# Swaps in a minibinder against a Streptomyces Ig-like protein

The target was an Ig-like domain-containing protein from Streptomyces, possibly a single domain of it.

Target sequence: MSGYLLAQRLEPSLTVEEVSVETAATVPACGGTADIVGVVRTDGHAGTLAYHWLRSDGTTSGTLLETVTRGQRETRLHLLWTFRGRGRHEARAELRIDSPSGVSPAAVEFTYTCP

Starting binder: GLDLAELLAARFSPAAKAILLEFLRRLSRGEPDDNIAQFLFNQAKNNPEVRRALRRYLRRLARRSPRARRIFREALRFFRRFRRARRAWLRRQQ

Predicted starting complex, target first:
Amino acid sequence: MSGYLLAQRLEPSLTVEEVSVETAATVPACGGTADIVGVVRTDGHAGTLAYHWLRSDGTTSGTLLETVTRGQRETRLHLLWTFRGRGRHEARAELRIDSPSGVSPAAVEFTYTCP
Amino acid sequence: GLDLAELLAARFSPAAKAILLEFLRRLSRGEPDDNIAQFLFNQAKNNPEVRRALRRYLRRLARRSPRARRIFREALRFFRRFRRARRAWLRRQQ
Repeated sequence: MSGYLLAQRLEPSLTVEEVSVETAATVPACGGTADIVGVVRTDGHAGTLAYHWLRSDGTTSGTLLETVTRGQRETRLHLLWTFRGRGRHEARAELRIDSPSGVSPAAVEFTYTCP
Repeated sequence: GLDLAELLAARFSPAAKAILLEFLRRLSRGEPDDNIAQFLFNQAKNNPEVRRALRRYLRRLARRSPRARRIFREALRFFRRFRRARRAWLRRQQ
């Protein structure tokens, strides 16, 4: 094992303490973009959050990364989700933290309406 | 292709080039447009230099790629939305 890998083992690991999800705005208009915010509390260690969003339409955001610096205890993760088409739909966005592991997911629900 | 050659010749920082290379990789492997726009937004949201580099490169690519044009437009919508949310958040911190 290289010295770089050994040094990584000795460094304190970033820990996620709490996750919640909220919307920044009400129901978006036709063609509008929802700003969905994951609020992640951490323990003050530096590291990288790996995460993804699950959308109620069956799609995902793909893998996203966010750097947390030493001393930072709160990180805001944004999903900008553009809605298209007519109709009324119940929408749900779920945030999953892929790394560090063992973090329970969080979600928010809202209604999209385009007559 | 020519998109890669143009990127390598451009006068961007190494960090901006790395992000644009990853953009080209995601584009070539068929990731959905909204996912690529989300990736670009996340990389640029707190880095003005990266934002400027992305804007310059993507504007040129958008002239010859309808798909790149859609992704660029979507990422710009994300940035506008993000700035509104950030201003509201900063007011609450006062």

All structures and outcomes here are a model's predictions, plausible but never measured.

## A85L

Binder A85, in helix 5, grazed target A24 and D35. With leucine there, predicted binding was essentially unchanged, and the starting design remained the incumbent. L85 leaned on target D35, but a nonpolar group probably gains little against an aspartate.

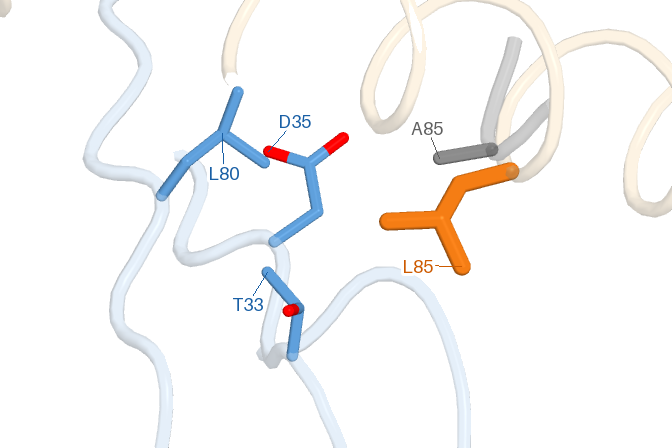
A85L by target T33, D35 and L80, with the old binder overlaid on the new pose; in close-ups, old side chains are gray, new ones orange and target residues blue. The close-ups each come from a single predicted structure, whose polar contacts are dashed; a bond that most other predictions lack is treated as absent in the text.

## D34E+N35L+R86H

In binder helix 3, D34 formed a salt bridge with target R84, while N35 hydrogen-bonded to the backbone of target T60 and lay against S61. Binder R86 had no lasting contact. The mutant was a poorer predicted binder and was dropped. It could not be placed reliably, and suspicion fell on the two interface swaps without separating them.

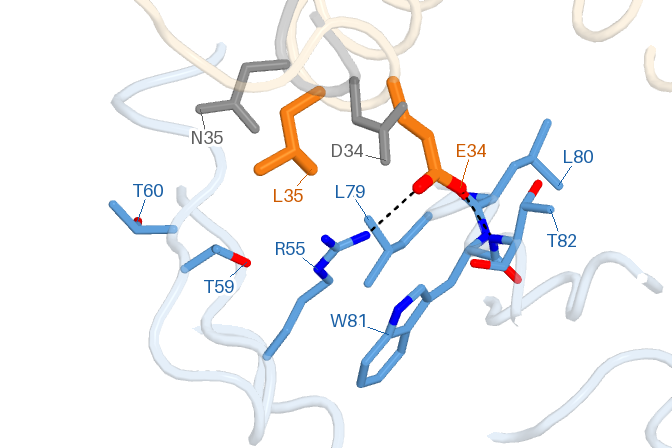
N35L and D34E near target R55, T59, T60 and L79 to T82.

## N35H

This swap changed only binder N35, the partner of target loop residues T60 and S61. Predicted binding was sharply reduced, with no dependable pose. A rigid imidazole ring may fit poorly against this loop.

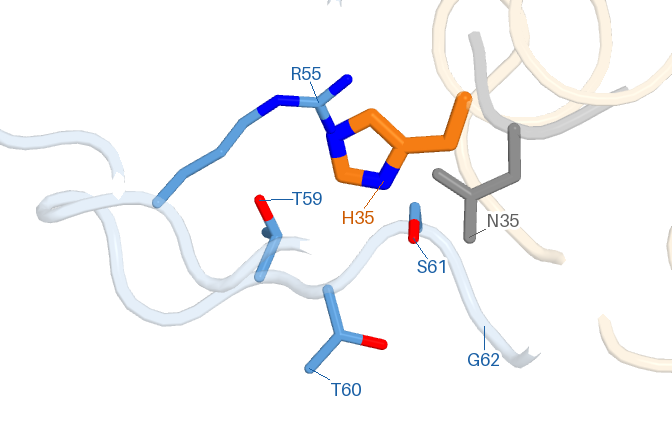
N35H beside target R55 and T59 to G62.

## N42L+R77Y+F78Y

Binder N42 hydrogen-bonded to target Y51. In binder helix 5, R77 brushed target T33, and F78 rested on target T33 and L80. The combination was computed to be strongly unfavorable, and its docking was uncertain. Leucine could not have kept the bond to Y51, though any of the swaps might have been responsible.

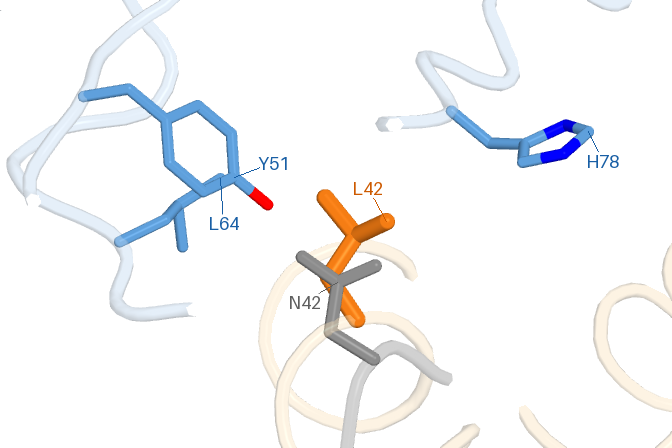
N42L with target Y51, L64 and H78.

## Q38Y+N42D+R81N

Binder Q38 lay against target L64 and L79 and hydrogen-bonded to the backbone of target H78 and L80. Binder N42 bonded to target Y51, and binder R81 stretched over target T33, D35 and L80, bonding to the T33 backbone. The mutant was far inferior by the score, with no trustworthy pose. Replacing three hydrogen-bonding side chains at once probably removed too much support.

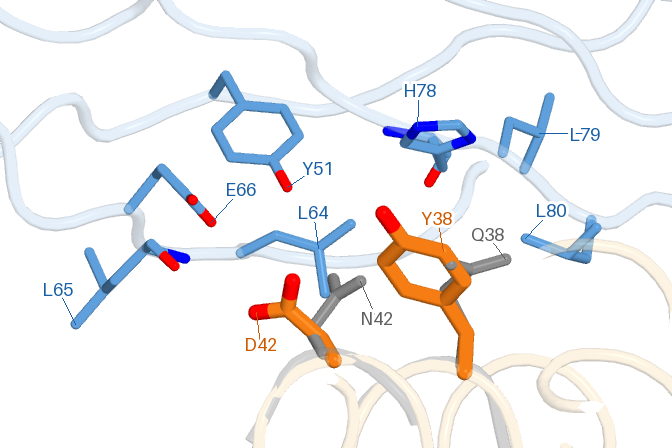
Q38Y and N42D, overlaid on the earlier pose, with target Y51, L64 to E66 and H78 to L80.

## F41W+F82Q

Binder F41 covered target H78 and L80, and binder F82 also met target H78. The predicted effect was strongly negative. No convincing complex emerged; tryptophan may have crowded the strand, or glutamine may have given up useful aromatic packing.

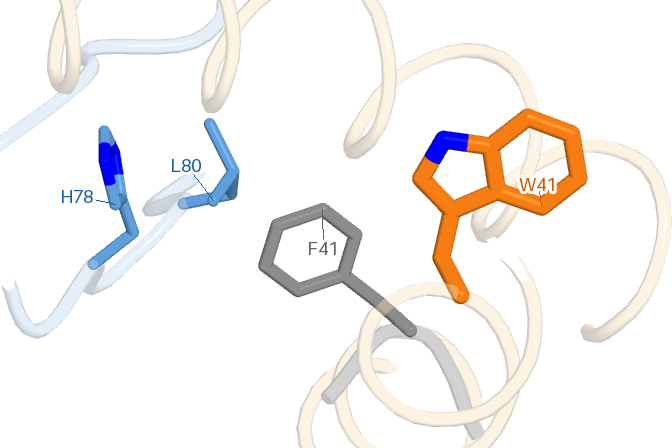
F41W, overlaid on the earlier pose, with target H78 and L80.

## F78M

Binder F78 sat on target T33 and L80. Methionine left predicted binding about level, and the incumbent stayed. M78 kept only the L80 contact, while binder Q43 gained a hydrogen bond to the target L65 backbone. A flexible hydrophobic chain apparently covered L80 adequately.

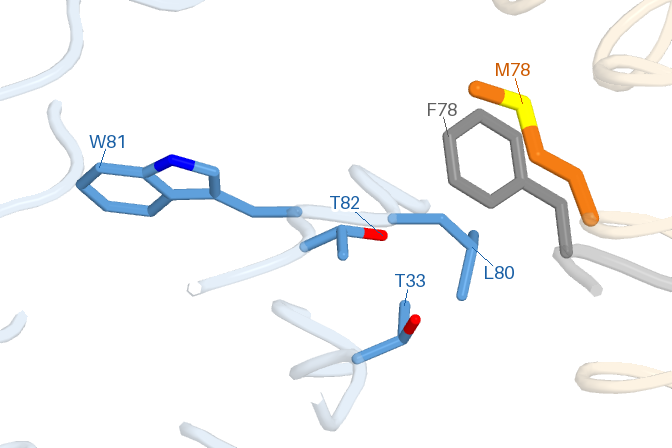
F78M near target T33 and L80 to T82.

## R26G

Binder R26, in helix 2, made only glancing contact with target T63. The swap was computed to be unfavorable, and the pose became unreliable. So faint a contact hardly explained this, although glycine may have loosened the helix.

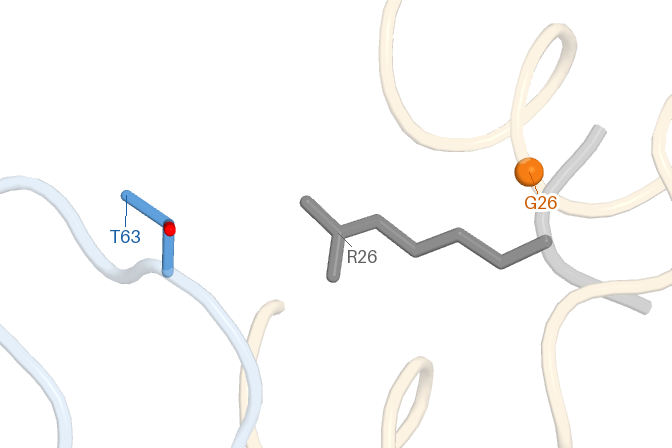
R26G near target T63.

## N35L+N46E+A85L

Binder N35 engaged target T60 and S61, binder loop residue N46 had no regular partner, and binder A85 skimmed target A24 and D35. This mutant was a far better predicted binder and became the incumbent, with all three swaps carried forward.

The pose shifted. Binder L35 nestled against target R55, T59, T60 and S61. Binder E46 hydrogen-bonded to target T67 and its backbone, despite the nearby negative charge of target E66, and binder L85 just reached target H78. Binder D34 switched its salt bridge from target R84 to R55, binder R26 bonded to the target S61 backbone, and binder P32 met target T59. Binder Q38 lost its packing on target L79, and binder F41 its packing on target H78.

Leucine plausibly suited the nonpolar parts of the arginine and threonines, but its contribution was not isolated. Its presence in the earlier, poorer D34E+N35L+R86H suggested that its value depended on the other residues.

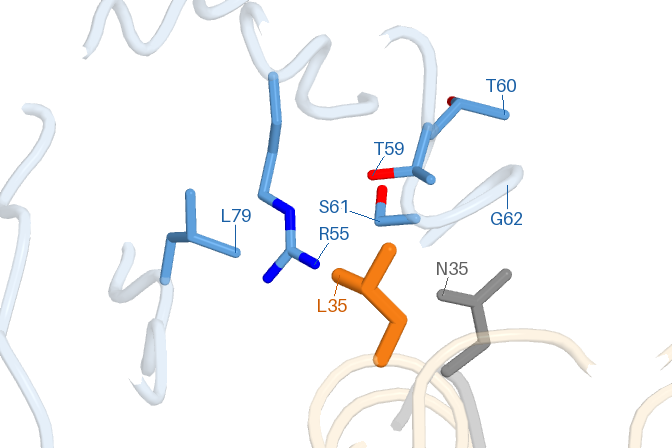
N35L among target R55, T59 to G62 and L79.

## Q43Y+E74H

Binder Q43, in helix 3, had no consistent contact, and binder E74, in helix 5, lay at the fringe of target T82 and R84. Predicted binding was improved, and the mutant became the incumbent.

Y43 hydrogen-bonded to the target T63 backbone and leaned on target L65, while H74 settled against target T82. Binder Q38 regained target L79 but lost its bond to the L80 backbone, and binder L85 closed on target H78. Both new rings seemed to cover underused surface, so neither could be credited alone.

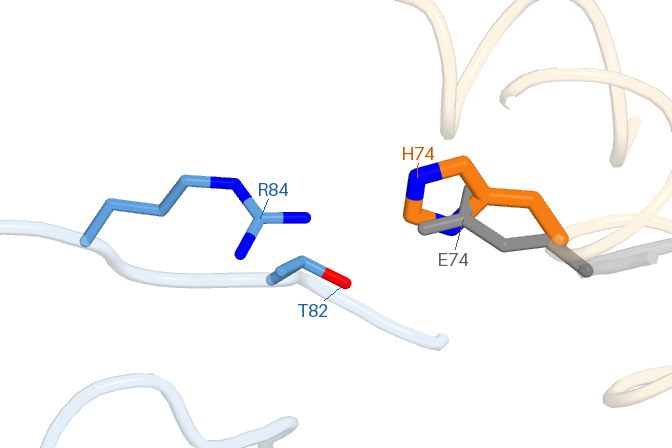
E74H beside target T82 and R84.

## D34E

Binder D34 now held a salt bridge with target R55 and a hydrogen bond to the target T82 backbone. Glutamate was far inferior by the score and gave no reliable pose. Since the charge was the same, the extra methylene probably carried the carboxylate out of register with its partners.

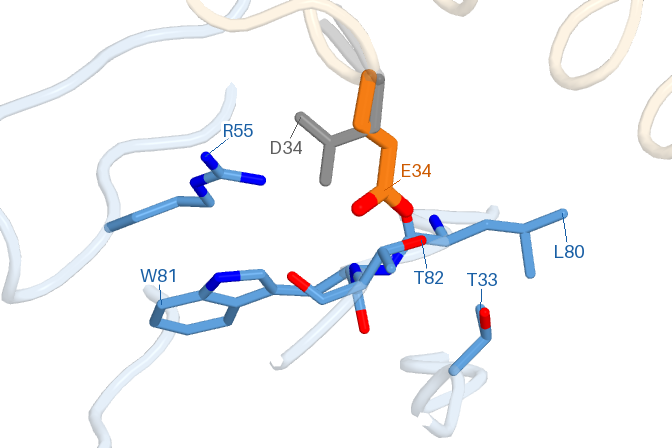
D34E, overlaid on the earlier pose, with target T33, R55 and L80 to T82.

## D34Y+L35N+E46Y

Binder D34 linked target R55 and T82, binder L35 lay on target R55 and T59 to S61, and binder E46 no longer had a persistent contact. The predicted effect was heavily negative, with the binder's placement unresolved. Losing the carboxylate and the neighboring leucine together likely undid the grip around R55.

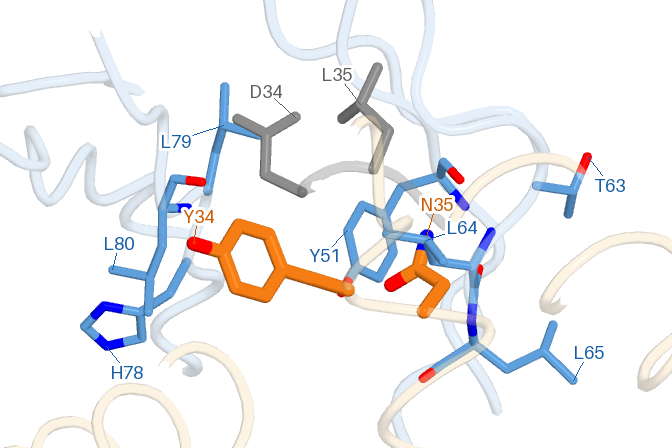
L35N and D34Y, overlaid on the earlier pose, with target Y51, T63 to L65 and H78 to L80.

## R26K+P32I+R77I

Binder R26 bonded to the target S61 backbone, binder P32 rested on target T59, and binder R77 grazed target T33. Predicted binding was greatly reduced, and no firm pose was found. Lysine may have missed the bond, or removing proline may have relaxed the binder's loop; the swaps could not be disentangled.

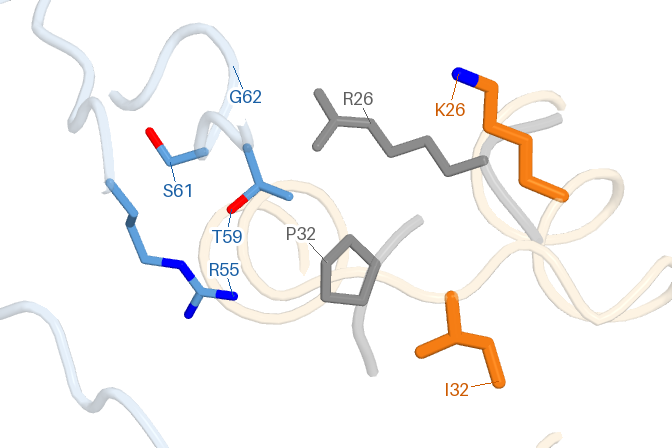
R26K and P32I near target R55, T59, S61 and G62.

## E46N+L85R

Binder E46 lacked a stable partner, and binder L85 lay against target H78. The mutant was roughly equal by the score and was not kept. N46 found no partner either. R85 retained the H78 contact and added a salt bridge to target D35, while binder Q38 lost target L79. The new ion pair may have been too exposed to water to add much.

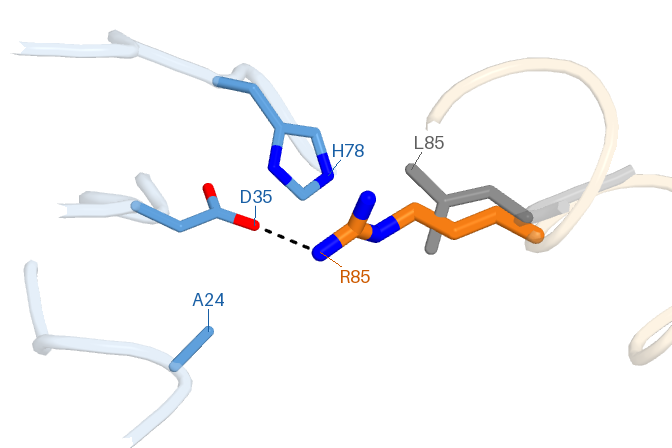
L85R with target A24, D35 and H78.

## D34E+L35N+Y43Q

Binder D34 tied together target R55 and T82, binder L35 packed against R55 and the target's T59 to S61 loop, and binder Y43 engaged target T63 and L65. The mutant was a much poorer predicted binder.

In a shifted pose, E34 only brushed target L80 and T82, with no salt bridge. N35 bonded to the backbone of target T60 and S61, and Q43 to that of target L65. Binder R26 moved from target S61 to T63, binder P32 left target T59, and binder N42 stopped packing on target L64. New contacts from binder Q38 and F41 to target L80 apparently did not compensate. D34E alone had already caused a large predicted loss, so the cost of the two reversions remained unclear.

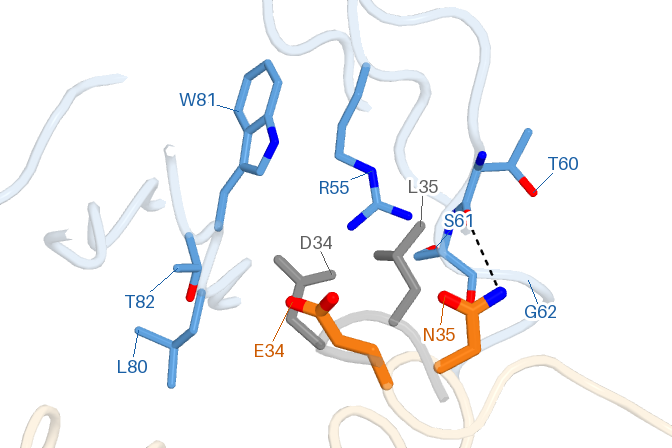
L35N and D34E with target R55, T60 to G62 and L80 to T82.

## F39W

Binder F39, in helix 3, was just within reach of target L64. The swap was computed to be about neutral, and the incumbent stood. W39 packed more fully on L64, perhaps adding little because binder Q38 and N42 already covered it.

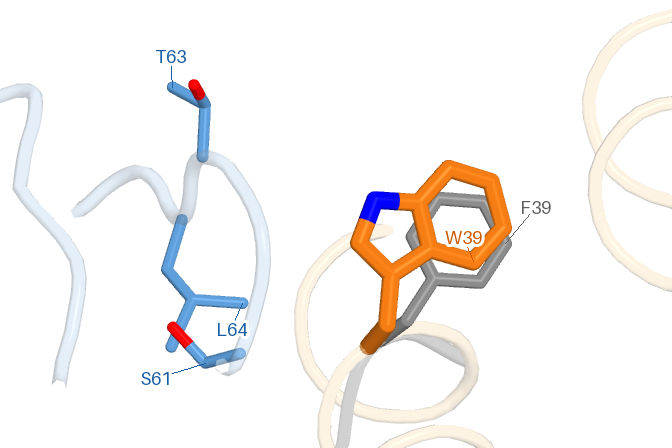
F39W near target S61, T63 and L64.

## F78Y

Binder F78 rested on target L80. Tyrosine was superior by the score, and this mutant took over as the incumbent. Y78 preserved the packing and added a hydrogen bond to the target L80 backbone. Binder R81 gained contact with target H78, while binder Q38 lost target L79 and binder L85 lost target H78.

The hydroxyl probably satisfied an available backbone group on the strand, which neither phenylalanine nor methionine could do. The same swap had appeared in the unfavorable N42L+R77Y+F78Y, where its companions or the earlier pose may have masked its value.

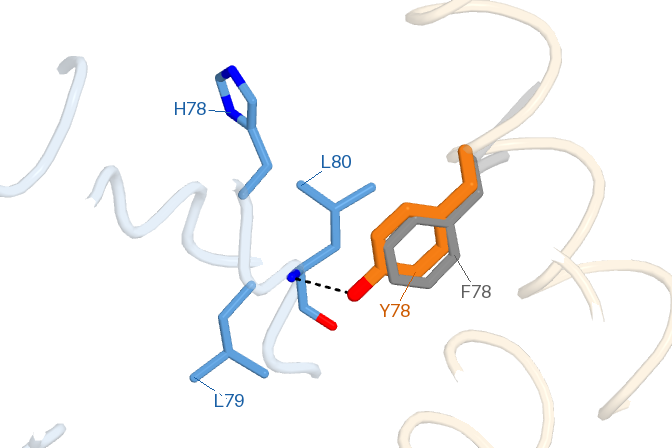
F78Y against target H78, L79 and L80.

## R26Q+R86H+W89Q

Binder R26 bonded to the target S61 backbone, whereas binder R86 and W89, in helix 5, had no sustained contacts. The predicted effect was negative, so the incumbent was retained. None of the new residues held on to the target, though binder K45 gained a bond to the target L65 backbone and binder L85 returned to target H78. Glutamine was probably too short to reach S61, but indirect effects of the other swaps could not be excluded.

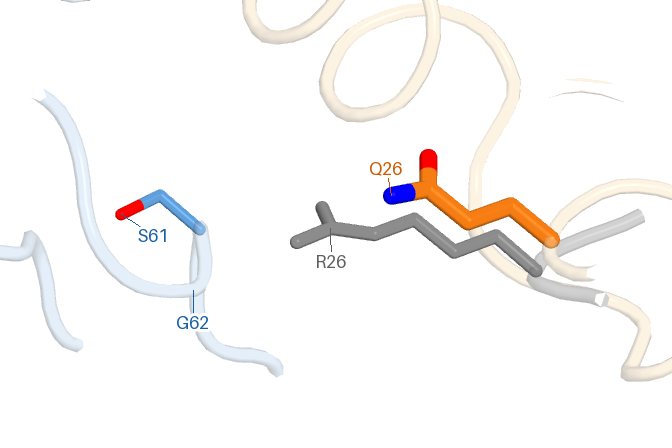
R26Q near target S61 and G62.

## D34E

In the incumbent carrying Y78, binder D34 still joined target R55 and the T82 backbone. The swap was computed to be severely unfavorable and was discarded. Again no credible pose resulted, supporting the inference that side-chain length mattered as well as charge.

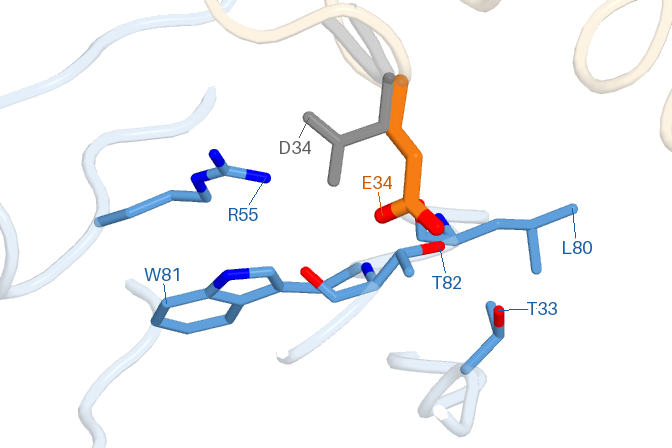
D34E, overlaid on the earlier pose, beside target T33, R55 and L80 to T82.

## The final design

The best design carried N35L+Q43Y+N46E+E74H+F78Y+A85L. It was a far better predicted binder than the start, with a confidently modelled interface.

Final sequence: GLDLAELLAARFSPAAKAILLEFLRRLSRGEPDDLIAQFLFNYAKENPEVRRALRRYLRRLARRSPRARRIFRHALRYFRRFRRLRRAWLRRQQ

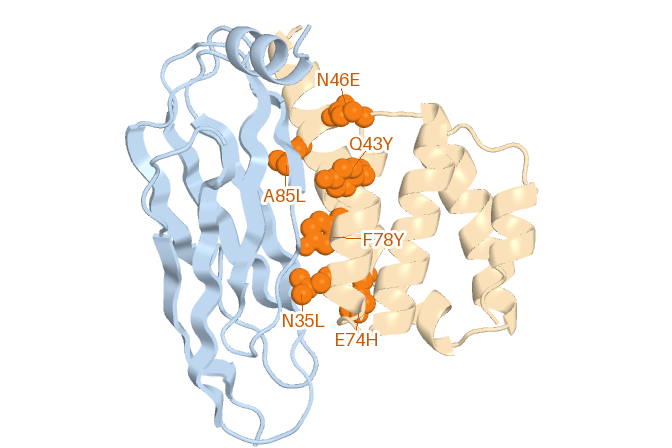
The whole final complex, with the target pale blue, the binder pale orange and side chains differing from the start as orange spheres.

## What this target wants from a binder

Around target R55 and the T59 to S61 loop, the predictions favored a short acid at binder position 34, bridging R55 and the T82 backbone, with leucine beside it at 35. Binder R26 and P32 completed the hold on that loop.

Along the target strands, they favored side chains that both pack and hydrogen-bond. Binder Y78, the only gain isolated by a single swap, did both at target L80. Binder Y43, Q38 and N42 covered target L64 while bonding to the backbone of target T63, H78 and L65, respectively. Binder H74 lay on target T82, and salt bridges joined binder K45 to target E66 and binder R81 to target D35.

The predictions argued most clearly against glutamate at binder position 34, and also against histidine at 35 and glycine at 26. Every mutant that replaced binder R26, Q38, F41, N42 or R81 was inferior by the score, although mostly in combinations that obscured the cause. Extra contacts from binder positions 39 and 85 brought no clear predicted benefit.